# A minibinder against the ribonuclease P protein

The starting design is a helical minibinder of 79 residues: MPSIEEEILEIFKALLDLAKQAEGEDAKFVIELFKRLARIFAESGAFGEPGAEEIEELQDDIDMLEFMLEFDEDEEDEQ

It lies against the ribonuclease P protein component of a Zetaproteobacteria bacterium: MKHSFPVSRRLRRKEDFSALRSGHRIQGRLLVLVYRKNNVGFPRLGMAVSRKFGSAVARNRLKRLIREQFRLRQHELPACDILIFPRRHADIQSDFIHDLDVLFSRLSDRLRGV

Computed backbone of the complex, before any changes:
Amino acid sequence: MKHSFPVSRRLRRKEDFSALRSGHRIQGRLLVLVYRKNNVGFPRLGMAVSRKFGSAVARNRLKRLIREQFRLRQHELPACDILIFPRRHADIQSDFIHDLDVLFSRLSDRLRGV
Amino acid sequence: MPSIEEEILEIFKALLDLAKQAEGEDAKFVIELFKRLARIFAESGAFGEPGAEEIEELQDDIDMLEFMLEFDEDEEDEQ
């Protein structure tokens, strides 16, 4: 891929994260997705992978998986801010890719209206 | 009649709601209070019943809020 995850598609501001504290929630088996419609017209991604998840290597691997799935699907996603974080008992050896696929599909379905 | 376990679950839900409304040091205080109470109840066995999954969801949300309070710049492996 010639482009990394561009800055315009990232949640960077504290205020943007704070707005998601009460956003709409989609519960996955391993991950939670919280979202809120935005005014910028395209999806933006934030991640909350705390040190409780595991080592720096484990956290970075999960972040890369999430970013890659978002990058691959971003043209299908609605214009909302998205926060993804692991459930407390998820571990790095889990099949996050399937869980991510389900979460993004459910998000897309919810904002289509029907 | 709500059971003790149901009443405890409502207390945790209220603490989560307070953590979402609070800012700065107040939010840190509520988050720490939640975590200490959750530990005490886990050690006592109070959540060995049908409410355990719901408590886990609340704990997941508390961890997310804690992260947001300490959020900084992107980490070194972002690129």

The binder's third helix makes most of the contact. Its Met64 rests on target Leu83 and Phe85, its Met68 on target Phe17 and Arg21, and its acidic side chains pair with surrounding arginines and lysines. All structures and binding outcomes here are computed, with no experiment behind them.

Each mutant is compared with its parent, the best design so far. Changed residues always belong to the binder, and the partners they touch to the target.

## The third helix and the loop beyond it

Binder Glu57 grazes target Arg25, Gln27 and Arg87, while Phe67 lies on Ala48, Val49 and Ser50. How does glutamine in place of Glu57, with tryptophan in place of Phe67, look for binding?

Prediction: Very promising; binding improves greatly, and this mutant becomes the parent. Gln57 settles against target Gln27, and Trp67 reaches Phe17 and Met47 while keeping Ala48 and Ser50. The larger ring plausibly covers more hydrophobic surface, though either change could be responsible.

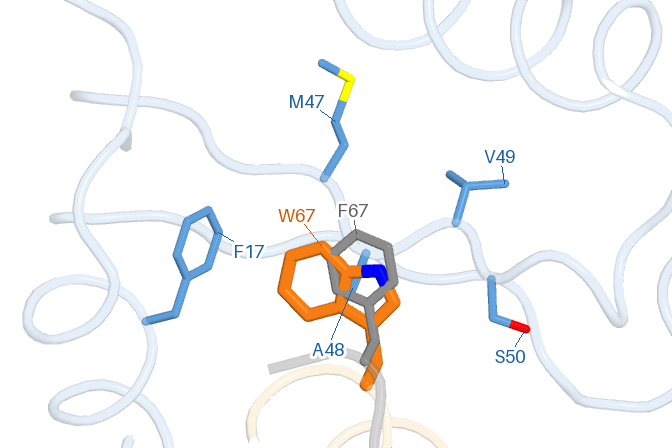
Tryptophan in place of Phe67 near target Phe17, Met47 and Ala48, with the old side chain gray, the new one orange and the target blue. Each close-up shows one of several predicted models, with close polar atoms joined by dashes; the text goes by what most predictions agree on, which may be fewer bonds.

Binder Asp61 forms a salt bridge with target Arg25, and Phe71 touches Arg12, Lys14 and Phe17. Is binding preserved with threonine in place of Asp61 and lysine in place of Phe71?

Prediction: No, it is reduced. The binder shifts, Thr61 hardly reaches Arg25, and Lys71 keeps only Phe17. A positive charge may sit poorly in this basic patch.

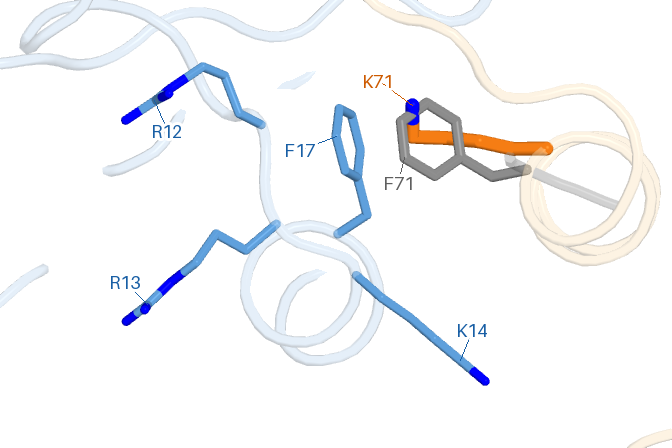
Lysine in place of Phe71, near target Arg12, Lys14 and Phe17.

Binder Gln59 leans on target Arg88, Asp60 pairs with Arg87, Asp61 pairs with Arg25, and Asp77 has no steady partner. Which binds more strongly, the parent or a mutant with methionine, leucine, tyrosine and glutamine in their respective places?

Prediction: The parent, by far. The mutant cannot be placed reliably, so there are no contacts to interpret. Removing three acids may weaken attraction to so basic a target.

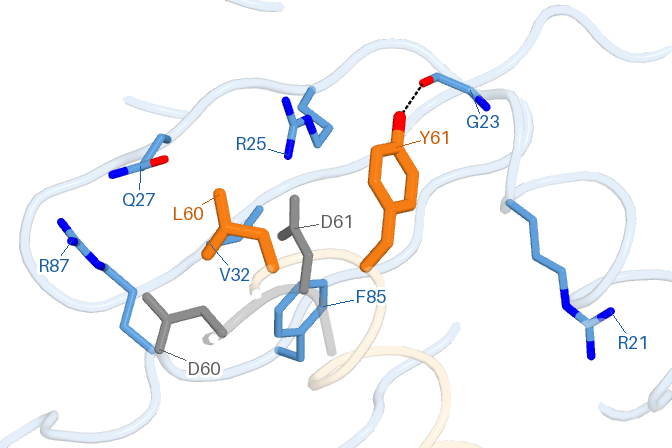
Leucine in place of Asp60 and tyrosine in place of Asp61, near target Arg25 and Arg87.

Binder Gln57 touches target Gln27, and Phe71 sits beside Phe17. How would glutamate in place of Gln57 and arginine in place of Phe71 alter engagement?

Prediction: They weaken it. Glu57 leaves Gln27, while Arg71 keeps Phe17 and hydrogen-bonds to the backbone of Arg12. Lost packing at both sites may outweigh that bond.

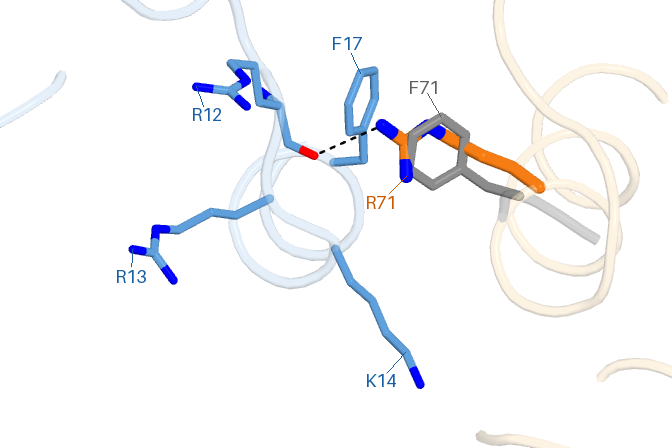
Arginine in place of Phe71, near target Arg12, Lys14 and Phe17.

Binder Gln59 rests on target Arg88, and Glu76 has no lasting contact. Do aspartates in place of both gain affinity?

Prediction: No, affinity falls sharply. Asp59 gains a salt bridge with Arg88, and Asp76 brushes target Lys63. Binder Leu69 loses a backbone hydrogen bond to Lys14, but the contacts do not explain so large a drop.

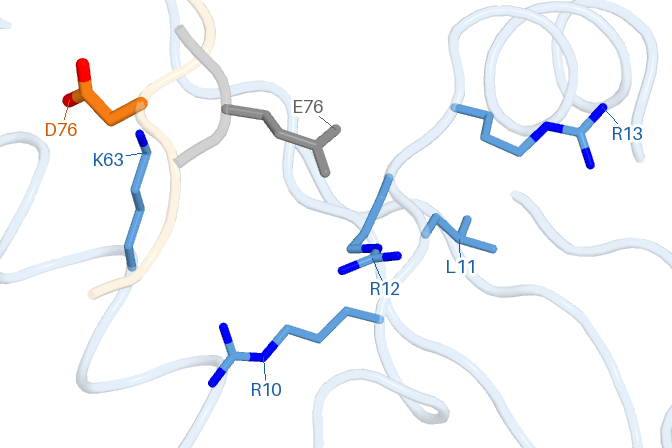
Aspartate in place of Glu76, near target Arg12 and Lys63.

Binder Gln57 meets target Gln27, while Asp60 holds Arg87 and the backbone of Arg88. Can a mutant with glutamates in place of both out-bind the parent?

Prediction: No, it falls short. Glu60 keeps those partners and adds a salt bridge with Arg25, to which the backbone of Glu57 also bonds. The contacts offer no clear cause.

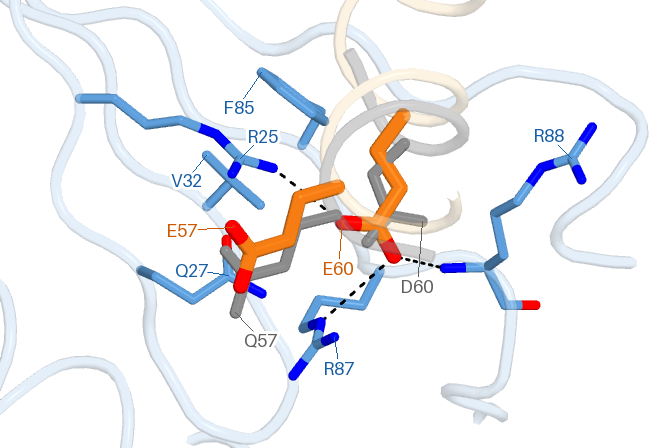
Glutamates in place of Asp60 and Gln57, near target Arg25, Gln27 and Arg87.

Binder Met68 nestles among target Phe17, Leu20 and Arg21, and Phe71 among Arg12, Lys14 and Phe17. How do tryptophan in place of Met68 and tyrosine in place of Phe71 look?

Prediction: Poor; binding deteriorates. Trp68 gains target Lys14 and Ser18 but leaves Leu20, and Tyr71 adds a hydrogen bond to the backbone of Arg12. These bulkier, more polar groups may fit less comfortably.

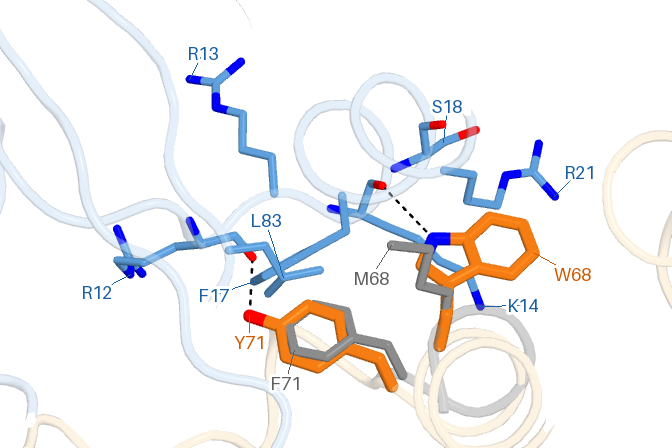
Tryptophan in place of Met68 and tyrosine in place of Phe71, near target Arg12, Lys14 and Phe17.

## The flanking helices and the central contacts

Neither Asp26 nor Ala27, in the binder's second helix, touches the target steadily. Is binding preserved with glutamate in place of Asp26 and methionine in place of Ala27?

Prediction: Preserved and improved, so both changes carry forward. Glu26 remains unpartnered, and Met27 just reaches target Arg21. The longer side chain may extend the interface, but so faint a contact explains little.

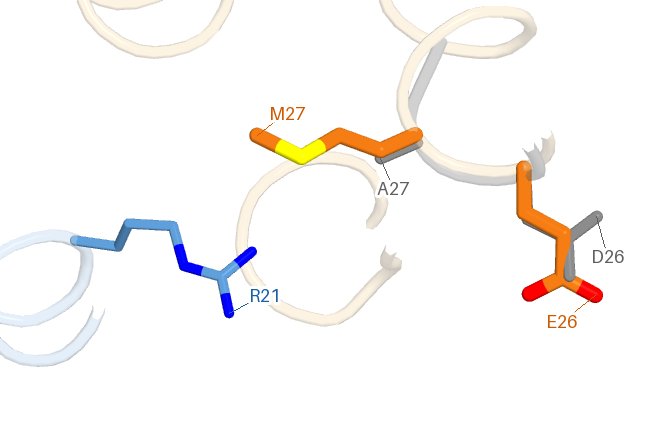
Methionine in place of Ala27 and glutamate in place of Asp26, with target Arg21.

Binder Pro50 has no steady partner, and Gln59 lies against target Arg88. Rank glutamate in place of Pro50, plus alanine in place of Gln59, against the parent: which binds more strongly?

Prediction: The parent, by a wide margin. Glu50 finds no partner, Ala59 still touches Arg88, and binder Gln79 loses its bond to the backbone of target Met47. Glutamine may cover Arg88 better, although the two changes are not separated.

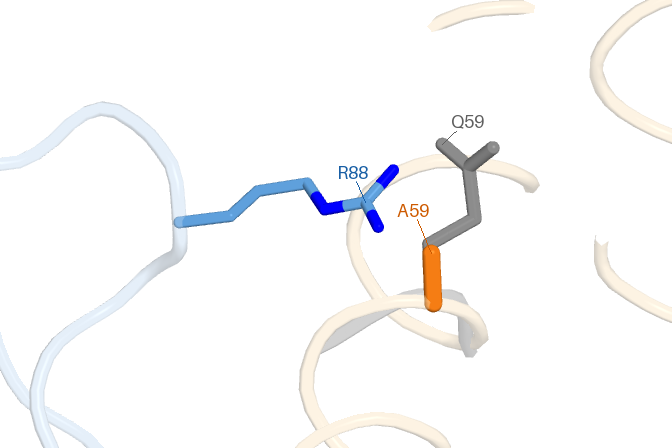
Alanine in place of Gln59, beside target Arg88.

Binder Ala19 skims target Arg21, Glu56 pairs with Arg87, Glu76 now touches Arg12, and Glu78 holds Lys63 and Arg67. How would histidine, alanine, lysine and tryptophan in their respective places affect engagement?

Prediction: They weaken it greatly. His19 engages Arg21 and Trp78 lies on Arg10 and Arg12, but Lys76 loses contact, and the salt bridges from positions 56 and 78 disappear. Poorer charge matching is a likely cause.

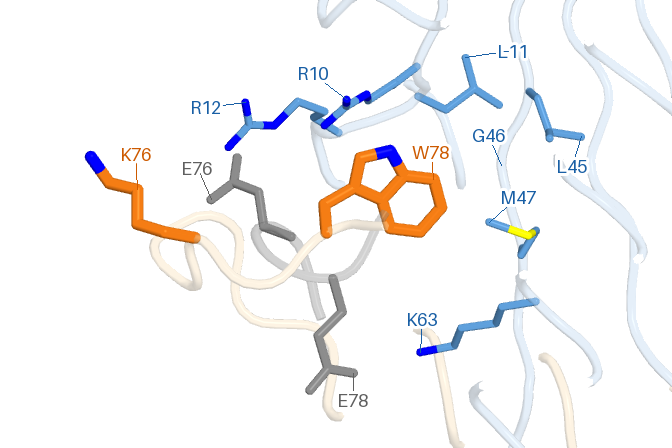
Tryptophan in place of Glu78 and lysine in place of Glu76, near target Arg10, Arg12 and Lys63.

Binder Glu26 is unpartnered, Gln57 and Asp61 both meet target Arg25, and Phe71 covers Arg13, Lys14 and Phe17. Do aspartate, glutamate, threonine and lysine in their respective places gain affinity?

Prediction: No, they reduce it steeply. Glu57 forms a salt bridge with Arg25 and Thr61 a hydrogen bond, but Lys71 again retains only Phe17. Losing the ring probably contributes.

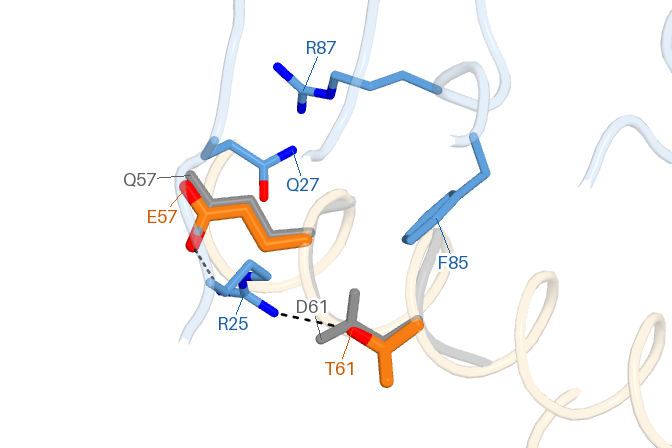
Glutamate in place of Gln57 and threonine in place of Asp61, near target Arg25 and Gln27.

Binder Glu23 grazes target Arg21, Leu65 presses against it, Trp67 lies on Phe17 and Met47, and Asp77 has no steady contact. Can leucine, arginine, leucine and arginine in their respective places out-bind the parent?

Prediction: No, the mutant falls far short, with no dependable bound arrangement. Charge repulsion and loss of the large ring are both plausible causes.

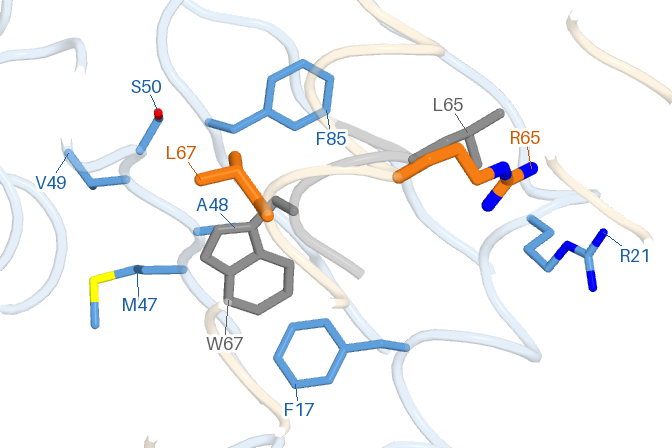
Leucine in place of Trp67 and arginine in place of Leu65, near target Phe17, Arg21 and Met47.

## The charged rim and the binder's tail

Binder Lys35 sits near the like charge of target Lys52, Pro50 is unpartnered, Asp61 pairs with Arg25, and Glu76 touches Arg12. How do glutamates in place of Lys35 and Pro50, leucine in place of Asp61 and arginine in place of Glu76 look?

Prediction: Promising; binding improves, and this mutant becomes the parent. Glu35 forms a salt bridge with target Arg88, Leu61 lies along Arg25, and Glu50 stays free. Arg76 bonds through its backbone to Arg12 despite their like charges. Exchanging repulsion for attraction at position 35 may help, but no change can be credited alone.

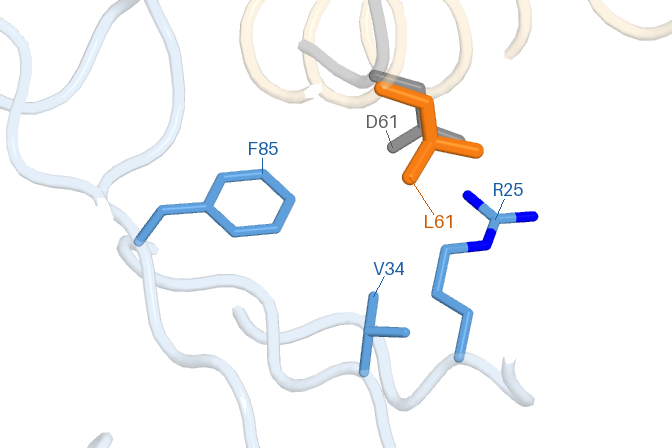
Leucine in place of Asp61, near target Arg25, Val34 and Phe85.

Binder Asp63 pairs with target Arg88, and Glu78 holds target Lys63 and Arg67. Is binding preserved with glutamate in place of Asp63 and glutamine in place of Glu78?

Prediction: No, it is much reduced. Glu63 bridges both Lys52 and Arg88, but Gln78 loses its hold. The tail may need that acid as an anchor.

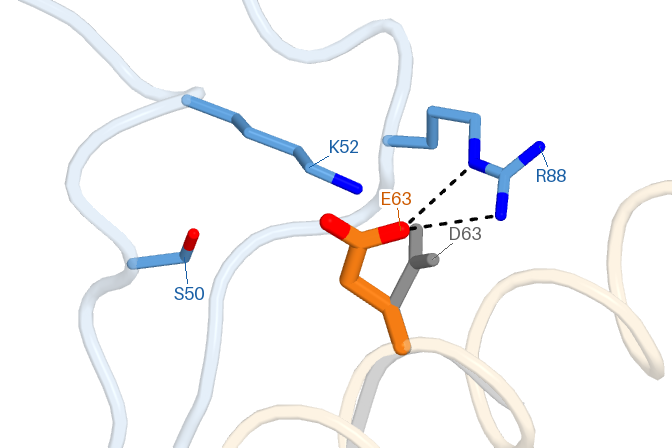
Glutamate in place of Asp63, near target Lys52 and Arg88.

Binder Lys20 rests on target Arg21, and Glu66 pairs with Lys52. Which binds more strongly, the parent or a mutant with aspartate in place of Lys20 and glutamine in place of Glu66?

Prediction: The parent is far stronger. Asp20 gains a salt bridge with Arg21, but binder Ala22, Glu23 and Met27 lose their contacts there, and Gln66 scarcely reaches Lys52. The new pairing seems a poor exchange.

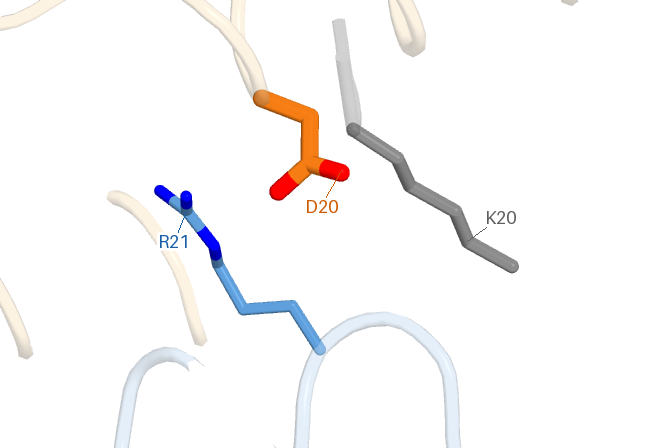
Aspartate in place of Lys20, beside target Arg21.

Binder Glu66 pairs with target Lys52, while Gln79 touches Phe17 and hydrogen-bonds with Met47 and Arg67. How would leucine in place of Glu66 and methionine in place of Gln79 alter engagement?

Prediction: They weaken it. Leu66 only skims Lys52, Met79 has no steady partner, and neighbouring tail contacts loosen. Nonpolar side chains presumably cannot replace these polar links.

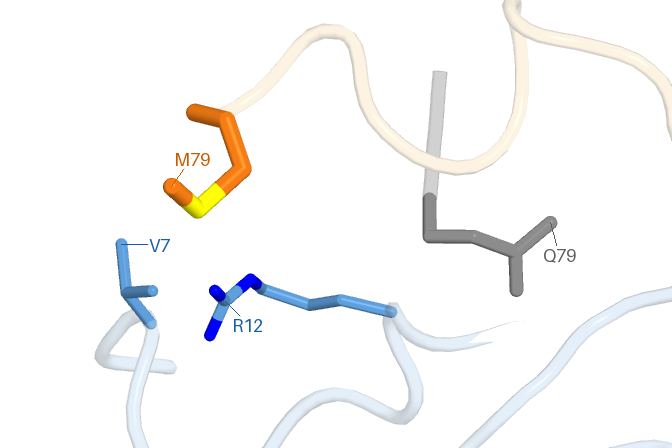
Methionine in place of Gln79, near target Val7 and Arg12, with the old binder laid onto the new pose.

## The interface as a whole

The best design, predicted to bind far better than the start, is: MPSIEEEILEIFKALLDLAKQAEGEEMKFVIELFERLARIFAESGAFGEEGAEEIEQLQDLIDMLEWMLEFDEDERDEQ

It carries the new residues Glu26, Met27, Glu35, Glu50, Gln57, Leu61, Trp67 and Arg76.

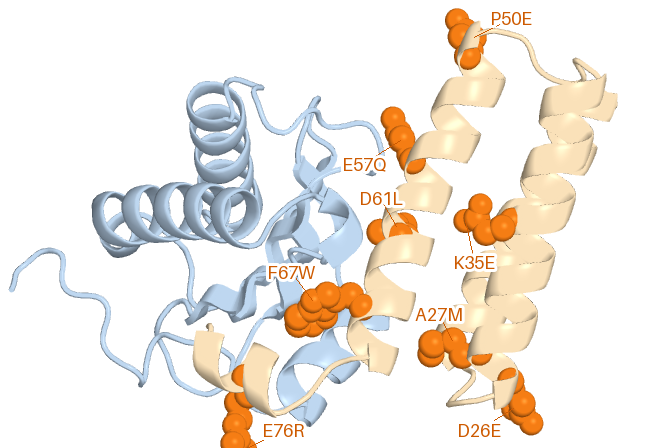
The final complex, with the target pale blue, the binder pale orange and side chains that differ from the start as orange spheres.

Every mutant combines changes, so preferences at single positions are inferences. The predictions favor a hydrophobic centre: binder Trp67, Met68 and Phe71 around target Phe17, Met64 on Leu83 and Phe85, and Leu65 against Arg21. Beside it they favor neutral glutamines at binder positions 57 and 59, and accept leucine at 61.

Around that centre they favor acids facing the target's bases: binder Asp60 toward Arg87, Glu35 and Asp63 toward Arg88, Glu66 toward Lys52, and Glu78 toward Lys63, with polar Gln79 helping to secure the tail.

They disfavor mutants that put a positive charge at binder position 71, enlarge 68 and 71 together, replace Gln59, or strip the acids from 60, 66 or 78. An added salt bridge is no guarantee, since several mutants gain one and are still predicted to bind less well.